# Changing a nanobody at the PH domain of opy1

The site addressed here, on the PH domain of *Schizosaccharomyces pombe* opy1, poses a mixed chemical problem. Aromatic and aliphatic side chains lie on its strands, close to lysines, an arginine and polar loops. A binder must cover nonpolar surface without stranding charged groups away from water.

Target sequence: RVLKSGWLIKKGHATSTKKQLWAVLRRDQLSFYKDEKEYKTKFIFPTQDISAVAYYKEKSPKTFFLYLNEKIIRLIATSNEDAEEWVHVLRSTTG

Starting nanobody: DVQLVESGGGLVQAGGSLRLSCAASGFTFSKYFMYWGRQAPGKGREWVSGIDSSGSETAYASSVKGRFTISRDNAKNTLYLQMNNLKPEDTALYYCVKANITDDDDDDDDDGEDYWGQGTQVTVSS

Structure prediction before any mutation:
């Protein structure tokens, strides 16, 4: 069951470009797809691997961070409100 | 060459405090997010606390929130972790970590692996 879905920008080394991905949060995982049809998964993070979620409201209000065990993931939402919603639902799911 | 040298670990009784330090060199410390990780015997690595490049934004794992305080001194290229009310479950090798994340939106945040120091041992007896 999908708790939240939407477009997020995830920065990555291999692309030298910023790519918009379709993010889908379920109770057990956060998945990223090329588009909303969800035919091809690009990334999957189990929600249990997410130690903390914080948004960067003062410096970049659309930006939030996923703190994983061995890395930090920067995500950029489509609006300030969307970023706040993502952080809220992720904290409720992982906390 | 990037170098991260942790210190301040040791043996302490439950309820006690320690302050960890990490001396950084080989990169522009003030540009980078930093964090502390730890690894208990027989377990995987666990993120403990992170801090942005200026020190204005901090985050903590739920298991340490309210007890640990991360800070940095960009003039001294040093990262700190103040650990209060220590518990036996905090026993671990604590690592200073340079994240591949800066404040600059143009940087590639997924580039390569984060750089981990050698660690400093914290042992909390009951």
């Amino acid at each position: 069951r999908v708790l939240k879905s939407g477009w997020l920008i995830k920065k990555g080394h291999a692309t030298s470009t910023k790519k918009q991905l379709w993010a889908v949060l379920r109770r057990d995982q956060l998945s990223f797809y090329k588009d909303e049809k969800e035919y091809k998964t690009k990334f999957i993070f189990p929600t249990q691997d997410i130690s903390a979620v914080a948004y960067y409201k003062e410096k970049s209000p659309k930006t939030f961070f996923l703190y994983l065990n061995e890395k930090i993931i920067r995500l950029i939402a489509t609006s300030n409100e969307d970023a706040e919603e993502w952080v809220h639902v992720l904290r409720s799911t992982t906390g | 060459d990037v170098q991260l040298v942790e210190s301040g670990g040791g043996l302490v009784q439950a309820g006690g405090s320690l302050r960890l330090s990490c001396a950084a060199s080989g990169f522009t410390f003030s540009k980078y997010f930093m964090y502390w990780g730890r690894q208990a015997p027989g377990k995987g690595r666990e993120w403990v606390s992170g801090i942005d490049s200026s020190g204005s934004e901090t985050a903590y794992a739920s298991s340490v929130k309210g007890r640990f305080t991360i800070s940095r001194d960009n003039a001294k290229n040093t990262l700190y972790l103040q650990m209060n009310n220590l518990k036996p479950e905090d026993t671990a090798l604590y690592y200073c970590v340079k994240a591949n994340i800066t404040d600059d939106d143009d940087d590639d945040d997924d580039d390569g692996e984060d750089y981990w120091g050698q660690g400093t041992q914290v042992t909390v007896s009951s």

All structures and outcomes came from computational prediction rather than measurement, so real binding may differ. Numbering is sequential along each chain and follows no antibody scheme. Every change was made in the nanobody, on the best version so far, called the working design.

## F33N/D103E/D105Y

In CDR1, F33 lay against target Y56 and F65. In CDR3, D103 bonded to target Y56 and K59, and D105 to target K11 and R74. Much weaker binding was computed for this design. No reliable pose emerged, perhaps because an aromatic contact and a salt bridge were removed together.

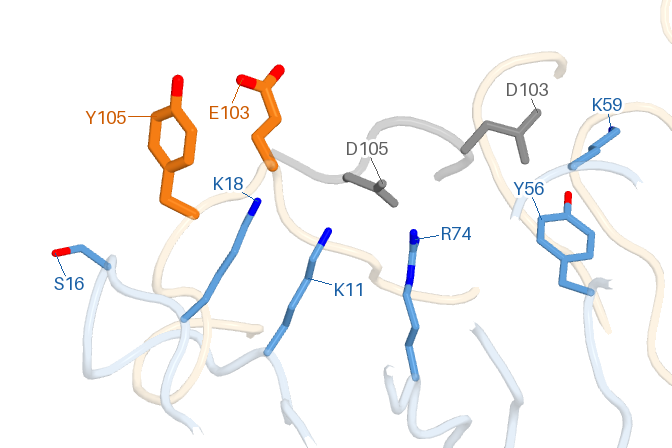
D105Y and D103E overlaid on the earlier pose, with old side chains gray, new ones orange and target residues, including K11, K59 and R74, blue. Here and below, any dashes link polar atoms that lie close in one sampled model; some don't hold up in repeat predictions, and the text doesn't count them.

## I101L/D105S

I101 in CDR3 touched target F65 and I72, while D105 paired with target R74. As a result of these changes, much predicted affinity was lost. The binder's placement became uncertain; altered branching or the missing charge could have been responsible.

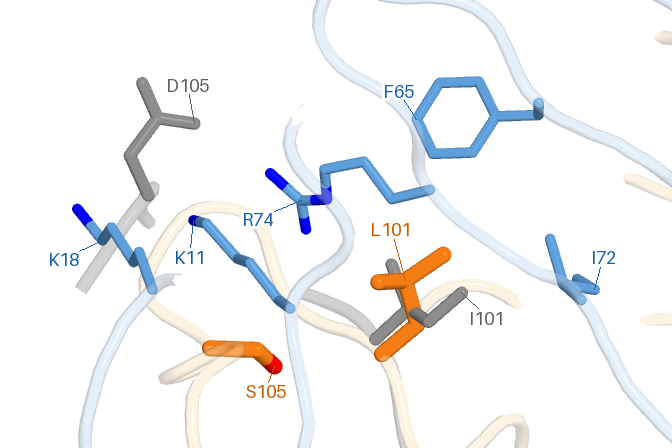
I101L and D105S overlaid on the earlier pose, near target F65, I72 and R74.

## F33L/D111N

F33 covered target Y56 and F65, and D111 in CDR3 met target H13. Introduced together, the changes were a large setback for modelled binding. No dependable complex was found. Leucine may have replaced the flat ring poorly, though its effect was not isolated.

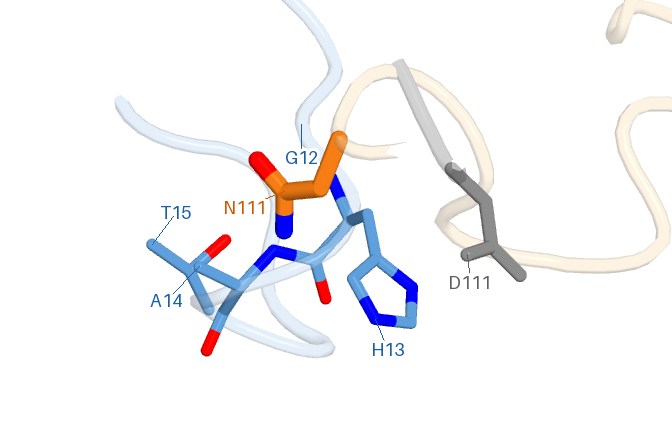
D111N overlaid on the earlier pose, beside target G12 to T15.

## S30R/D106S

S30 in CDR1 had no consistent partner, and D106 in CDR3 only grazed target K11. Tighter binding was computed, and this became the working design. R30 likewise found no steady partner and S106 still grazed K11, so the contacts did not explain the gain.

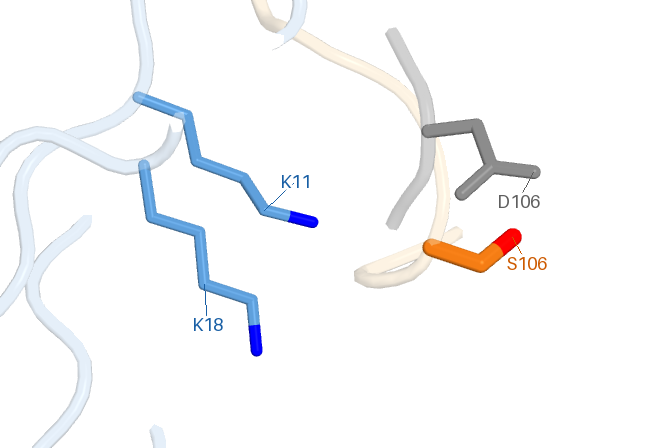
D106S near target K11 and K18.

## D105E/D107E/D111Y

D105 contacted target K11, S60, T63 and R74, D107 brushed target K11, and D111 held target G12 and H13. With these changes, predicted affinity was gained, and all were carried forward.

E105 kept the hydrogen bonds but lay against target R74 without the salt bridge. E107 remained peripheral, Y111 scarcely reached target H13, and binder I101 lost contact with target F65 and R74. The longer acid may have suited position 105, but the contacts offered no clear explanation.

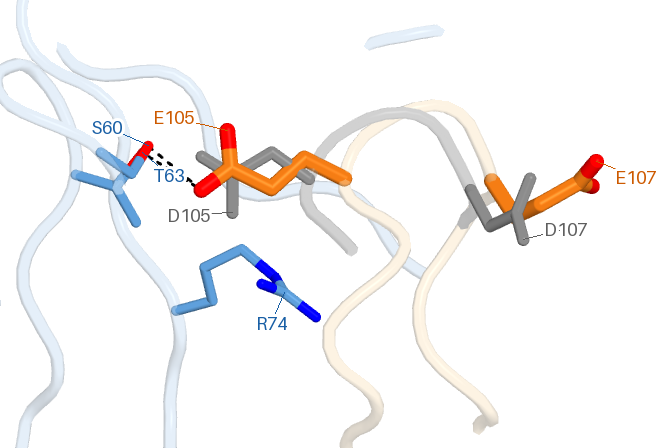
D105E and D107E with target S60, T63 and R74.

## F33D/D114Y

F33 sat against target Y56, F65 and I72, while D114 in CDR3 skimmed target E70 to I72. This pair was a severe setback for predicted binding. No trustworthy pose remained, plausibly because burying a carboxylate against nonpolar side chains is costly.

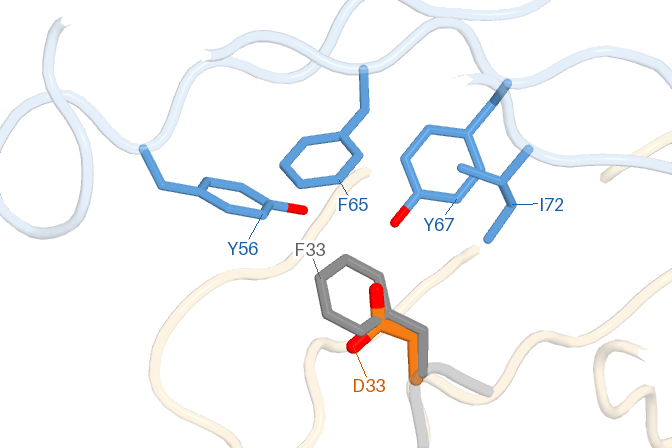
F33D overlaid on the earlier pose, facing target Y56, F65 and I72.

## E57L/Y111D

E57 in CDR2 rested on target Y56, and Y111 hardly met target H13. Binding was computed to tighten, making this the working design.

L57 reached target A54, Y56 and F65, a patch chemically suited to leucine. The restored D111 touched target G12 and hydrogen-bonded to the backbone of H13 and A14. Either the nonpolar coverage or the loop bonds could have helped.

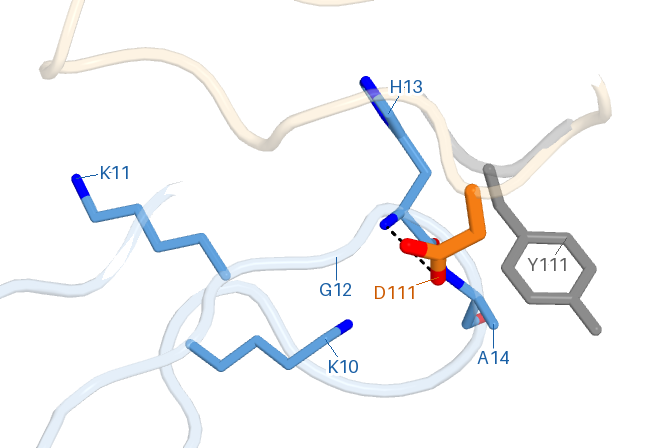
Y111D beside target K10 to A14.

## G50K/A99M

G50 in CDR2 lay just within reach of target Y67, and A99 in CDR3 touched target I72. These changes cost a great deal of predicted affinity. The binder could not be placed reliably, suggesting too little room for one or both long side chains.

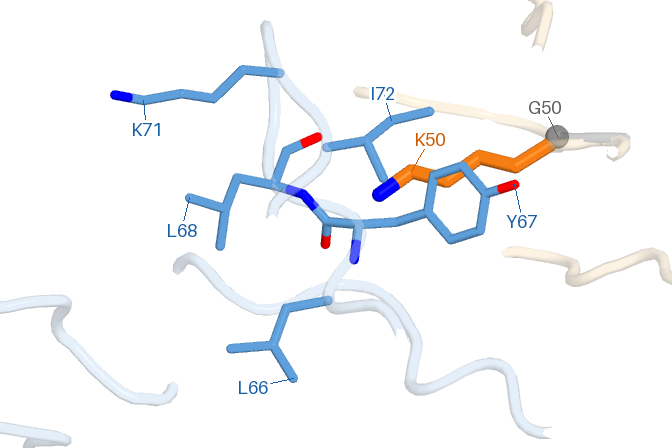
G50K overlaid on the earlier pose, near target Y67 and I72.

## I101N/D103G/D111G

I101 contacted target F65, I72 and R74, D103 paired with target K59, and D111 held target G12 to A14. In this binder, the changes were a major setback for modelled binding. The pose was unresolved, probably because nonpolar, ionic and hydrogen-bonding groups all went at once.

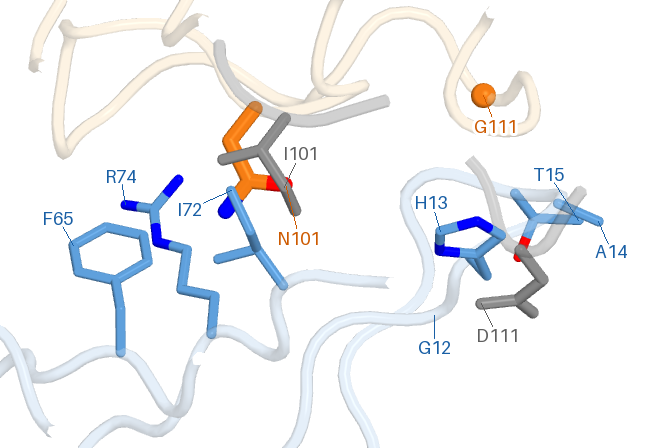
I101N and D111G with target H13, F65, I72 and R74.

## S106H/D108T/D109T

S106 brushed target K11, D108 touched target G12 and H13, and D109 bonded to target H13 and R74. Weaker binding was computed. H106 made only glancing contacts, T108 moved to target T15, and T109 had no steady partner. Losing the salt bridge to R74 may have outweighed a new hydrogen bond from binder E107 to target K11.

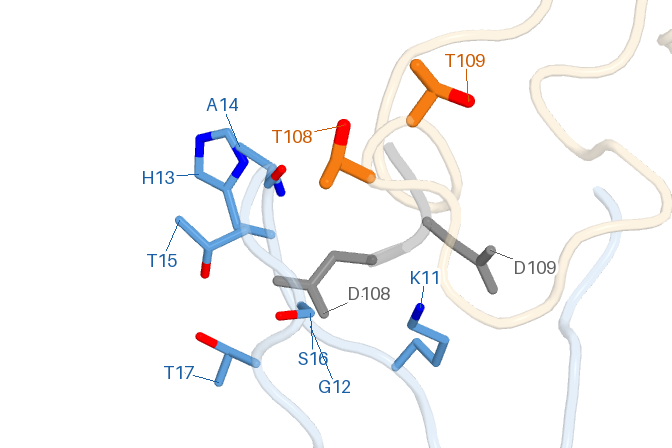
D108T and D109T along target K11 to T17.

## G50R/D103E

G50 bordered target Y67, and D103 formed a salt bridge with target K59. As a result of the pair, expected affinity fell sharply. No convincing pose emerged. Crowding by arginine was plausible, although D103E had also appeared in an earlier losing design.

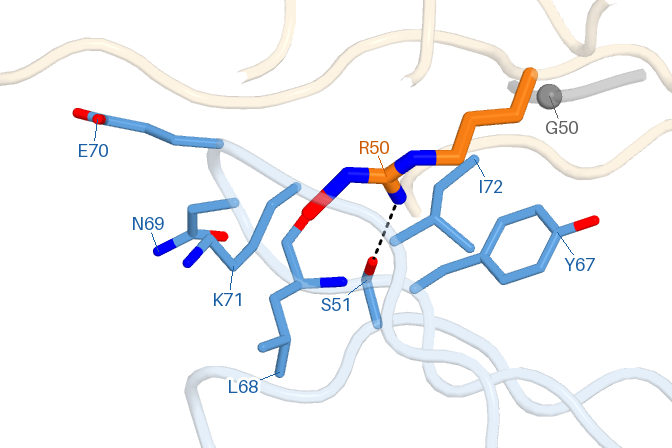
G50R near target S51, Y67 and I72.

## D52N/S54P/S106I

In CDR2, D52 paired with target K59 and S54 grazed it; S106 lay near target K11. Together, the changes set predicted binding far back. The complex was left uncertain, possibly because asparagine removed a charge or proline distorted the loop.

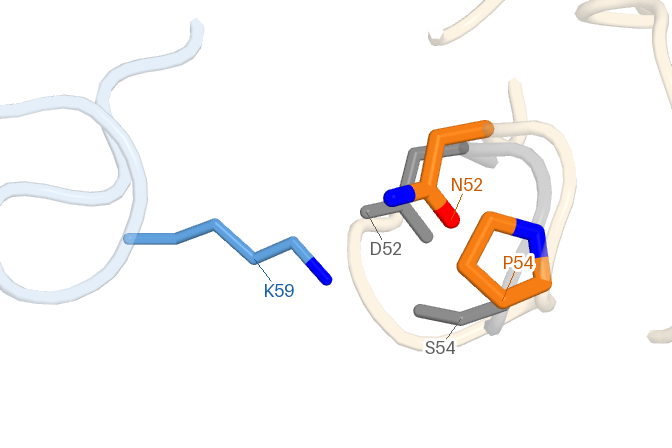
D52N and S54P beside target K59.

## I51L/E105Y/D109N

I51 in CDR2 skimmed target Y67, E105 hydrogen-bonded to target K11, S60 and T63, and D109 engaged target H13 and R74. Far weaker binding was computed. L51 stayed marginal, Y105 leaned on target K11, K18 and R74 without those hydrogen bonds, and N109 lost the salt bridge. Removing acids probably suited this basic region poorly.

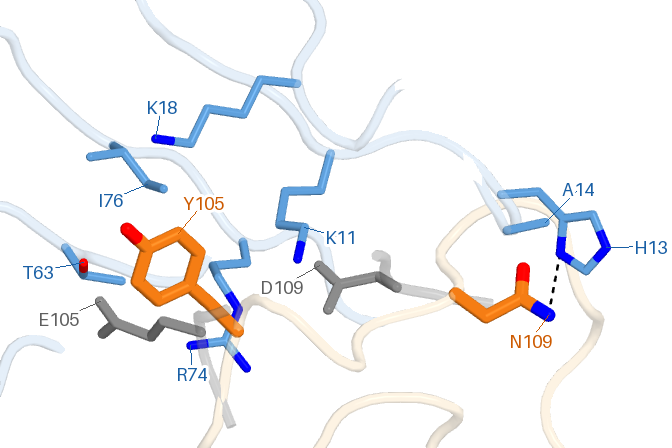
E105Y and D109N with target K11, H13, T63 and R74.

## G50L/D110S

G50 and CDR3's D110 made faint contact with target Y67 and H13, respectively. Predicted affinity dropped steeply as a result of the changes. L50 reached target F65 and I72, while S110 had no stable contact. The pose shifted, separating binder Y35 from the backbone of target E70 and binder W47 from target S51. Added bulk may thus have gained contacts by displacing better ones.

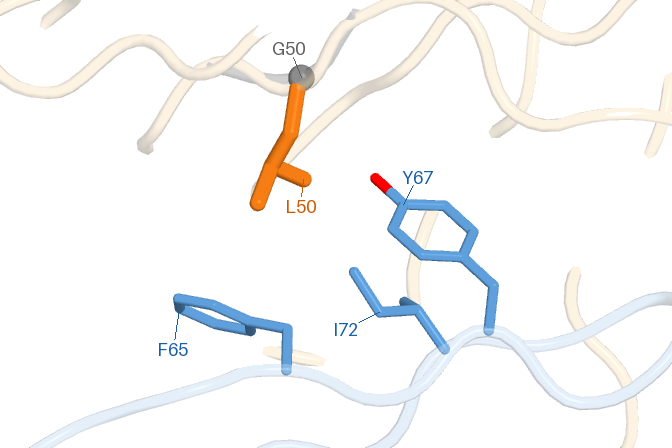
G50L near target F65, Y67 and I72, with the old binder overlaid on the new pose.

## A99L/D114H

A99 rested on target I72, and D114 lightly touched target E70 to I72. Introduced here, the pair was a large setback for computed binding. No reliable pose remained. As with methionine, leucine may have overfilled position 99.

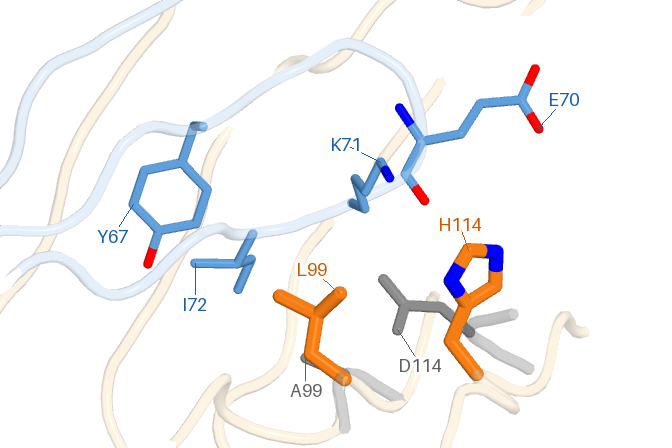
A99L and D114H overlaid on the earlier pose, near target E70, K71 and I72.

## E105F/D108Y

E105 hydrogen-bonded to target K11, S60 and T63, and D108 lay against target G12 and H13. Much weaker binding was computed. F105 touched target K11 and R74 without hydrogen bonds, and Y108 only grazed target A14 and R74. Salt bridges from binder R45 to target E70 and binder D52 to target K59 also vanished. Rings seemed poor substitutes for these acids.

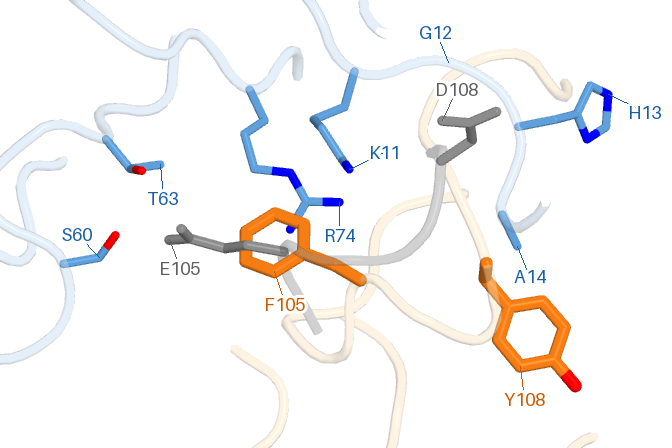
E105F and D108Y with target K11, H13, S60, T63 and R74.

## The resulting design

The best design overall carried S30R/E57L/D105E/D106S/D107E, with D111 restored, and was predicted to bind far better than the start.

Final sequence: DVQLVESGGGLVQAGGSLRLSCAASGFTFRKYFMYWGRQAPGKGREWVSGIDSSGSLTAYASSVKGRFTISRDNAKNTLYLQMNNLKPEDTALYYCVKANITDDESEDDDDGEDYWGQGTQVTVSS

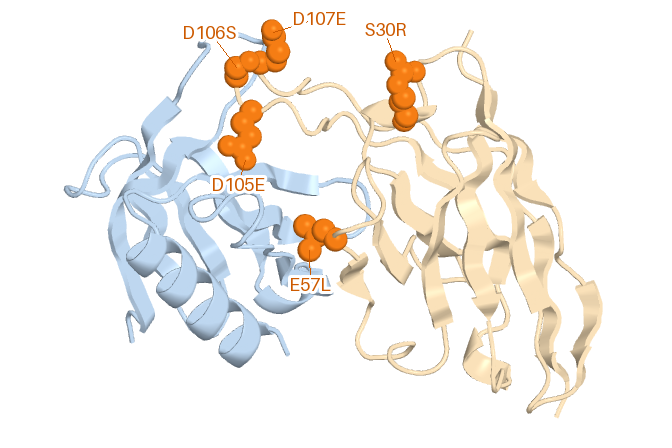
The final complex, with the target pale blue, the binder pale orange and side chains that differ from the start as orange spheres.

## What this target wants

Because changes always came in groups, preferences at single positions remain inferences. The predictions favored a nonpolar center, with an aromatic F33 and aliphatic L57 and I101 covering target A54, Y56, F65 and I72. Binder Y35, R45, W47, A59 and W116 supported the interface around target Y67 and E70 but were never varied.

Around that center, the predictions favored acids: D52 and D103 for target K59, E105 for target S60 and T63, D109 for target R74, and D108 and D111 along the target's H13 loop. Position 111 appeared more forgiving, and position 106 needed no acid.

They disfavored designs that enlarged binder G50 or A99, replaced F33 or I101, or removed the acids facing target K59 and R74.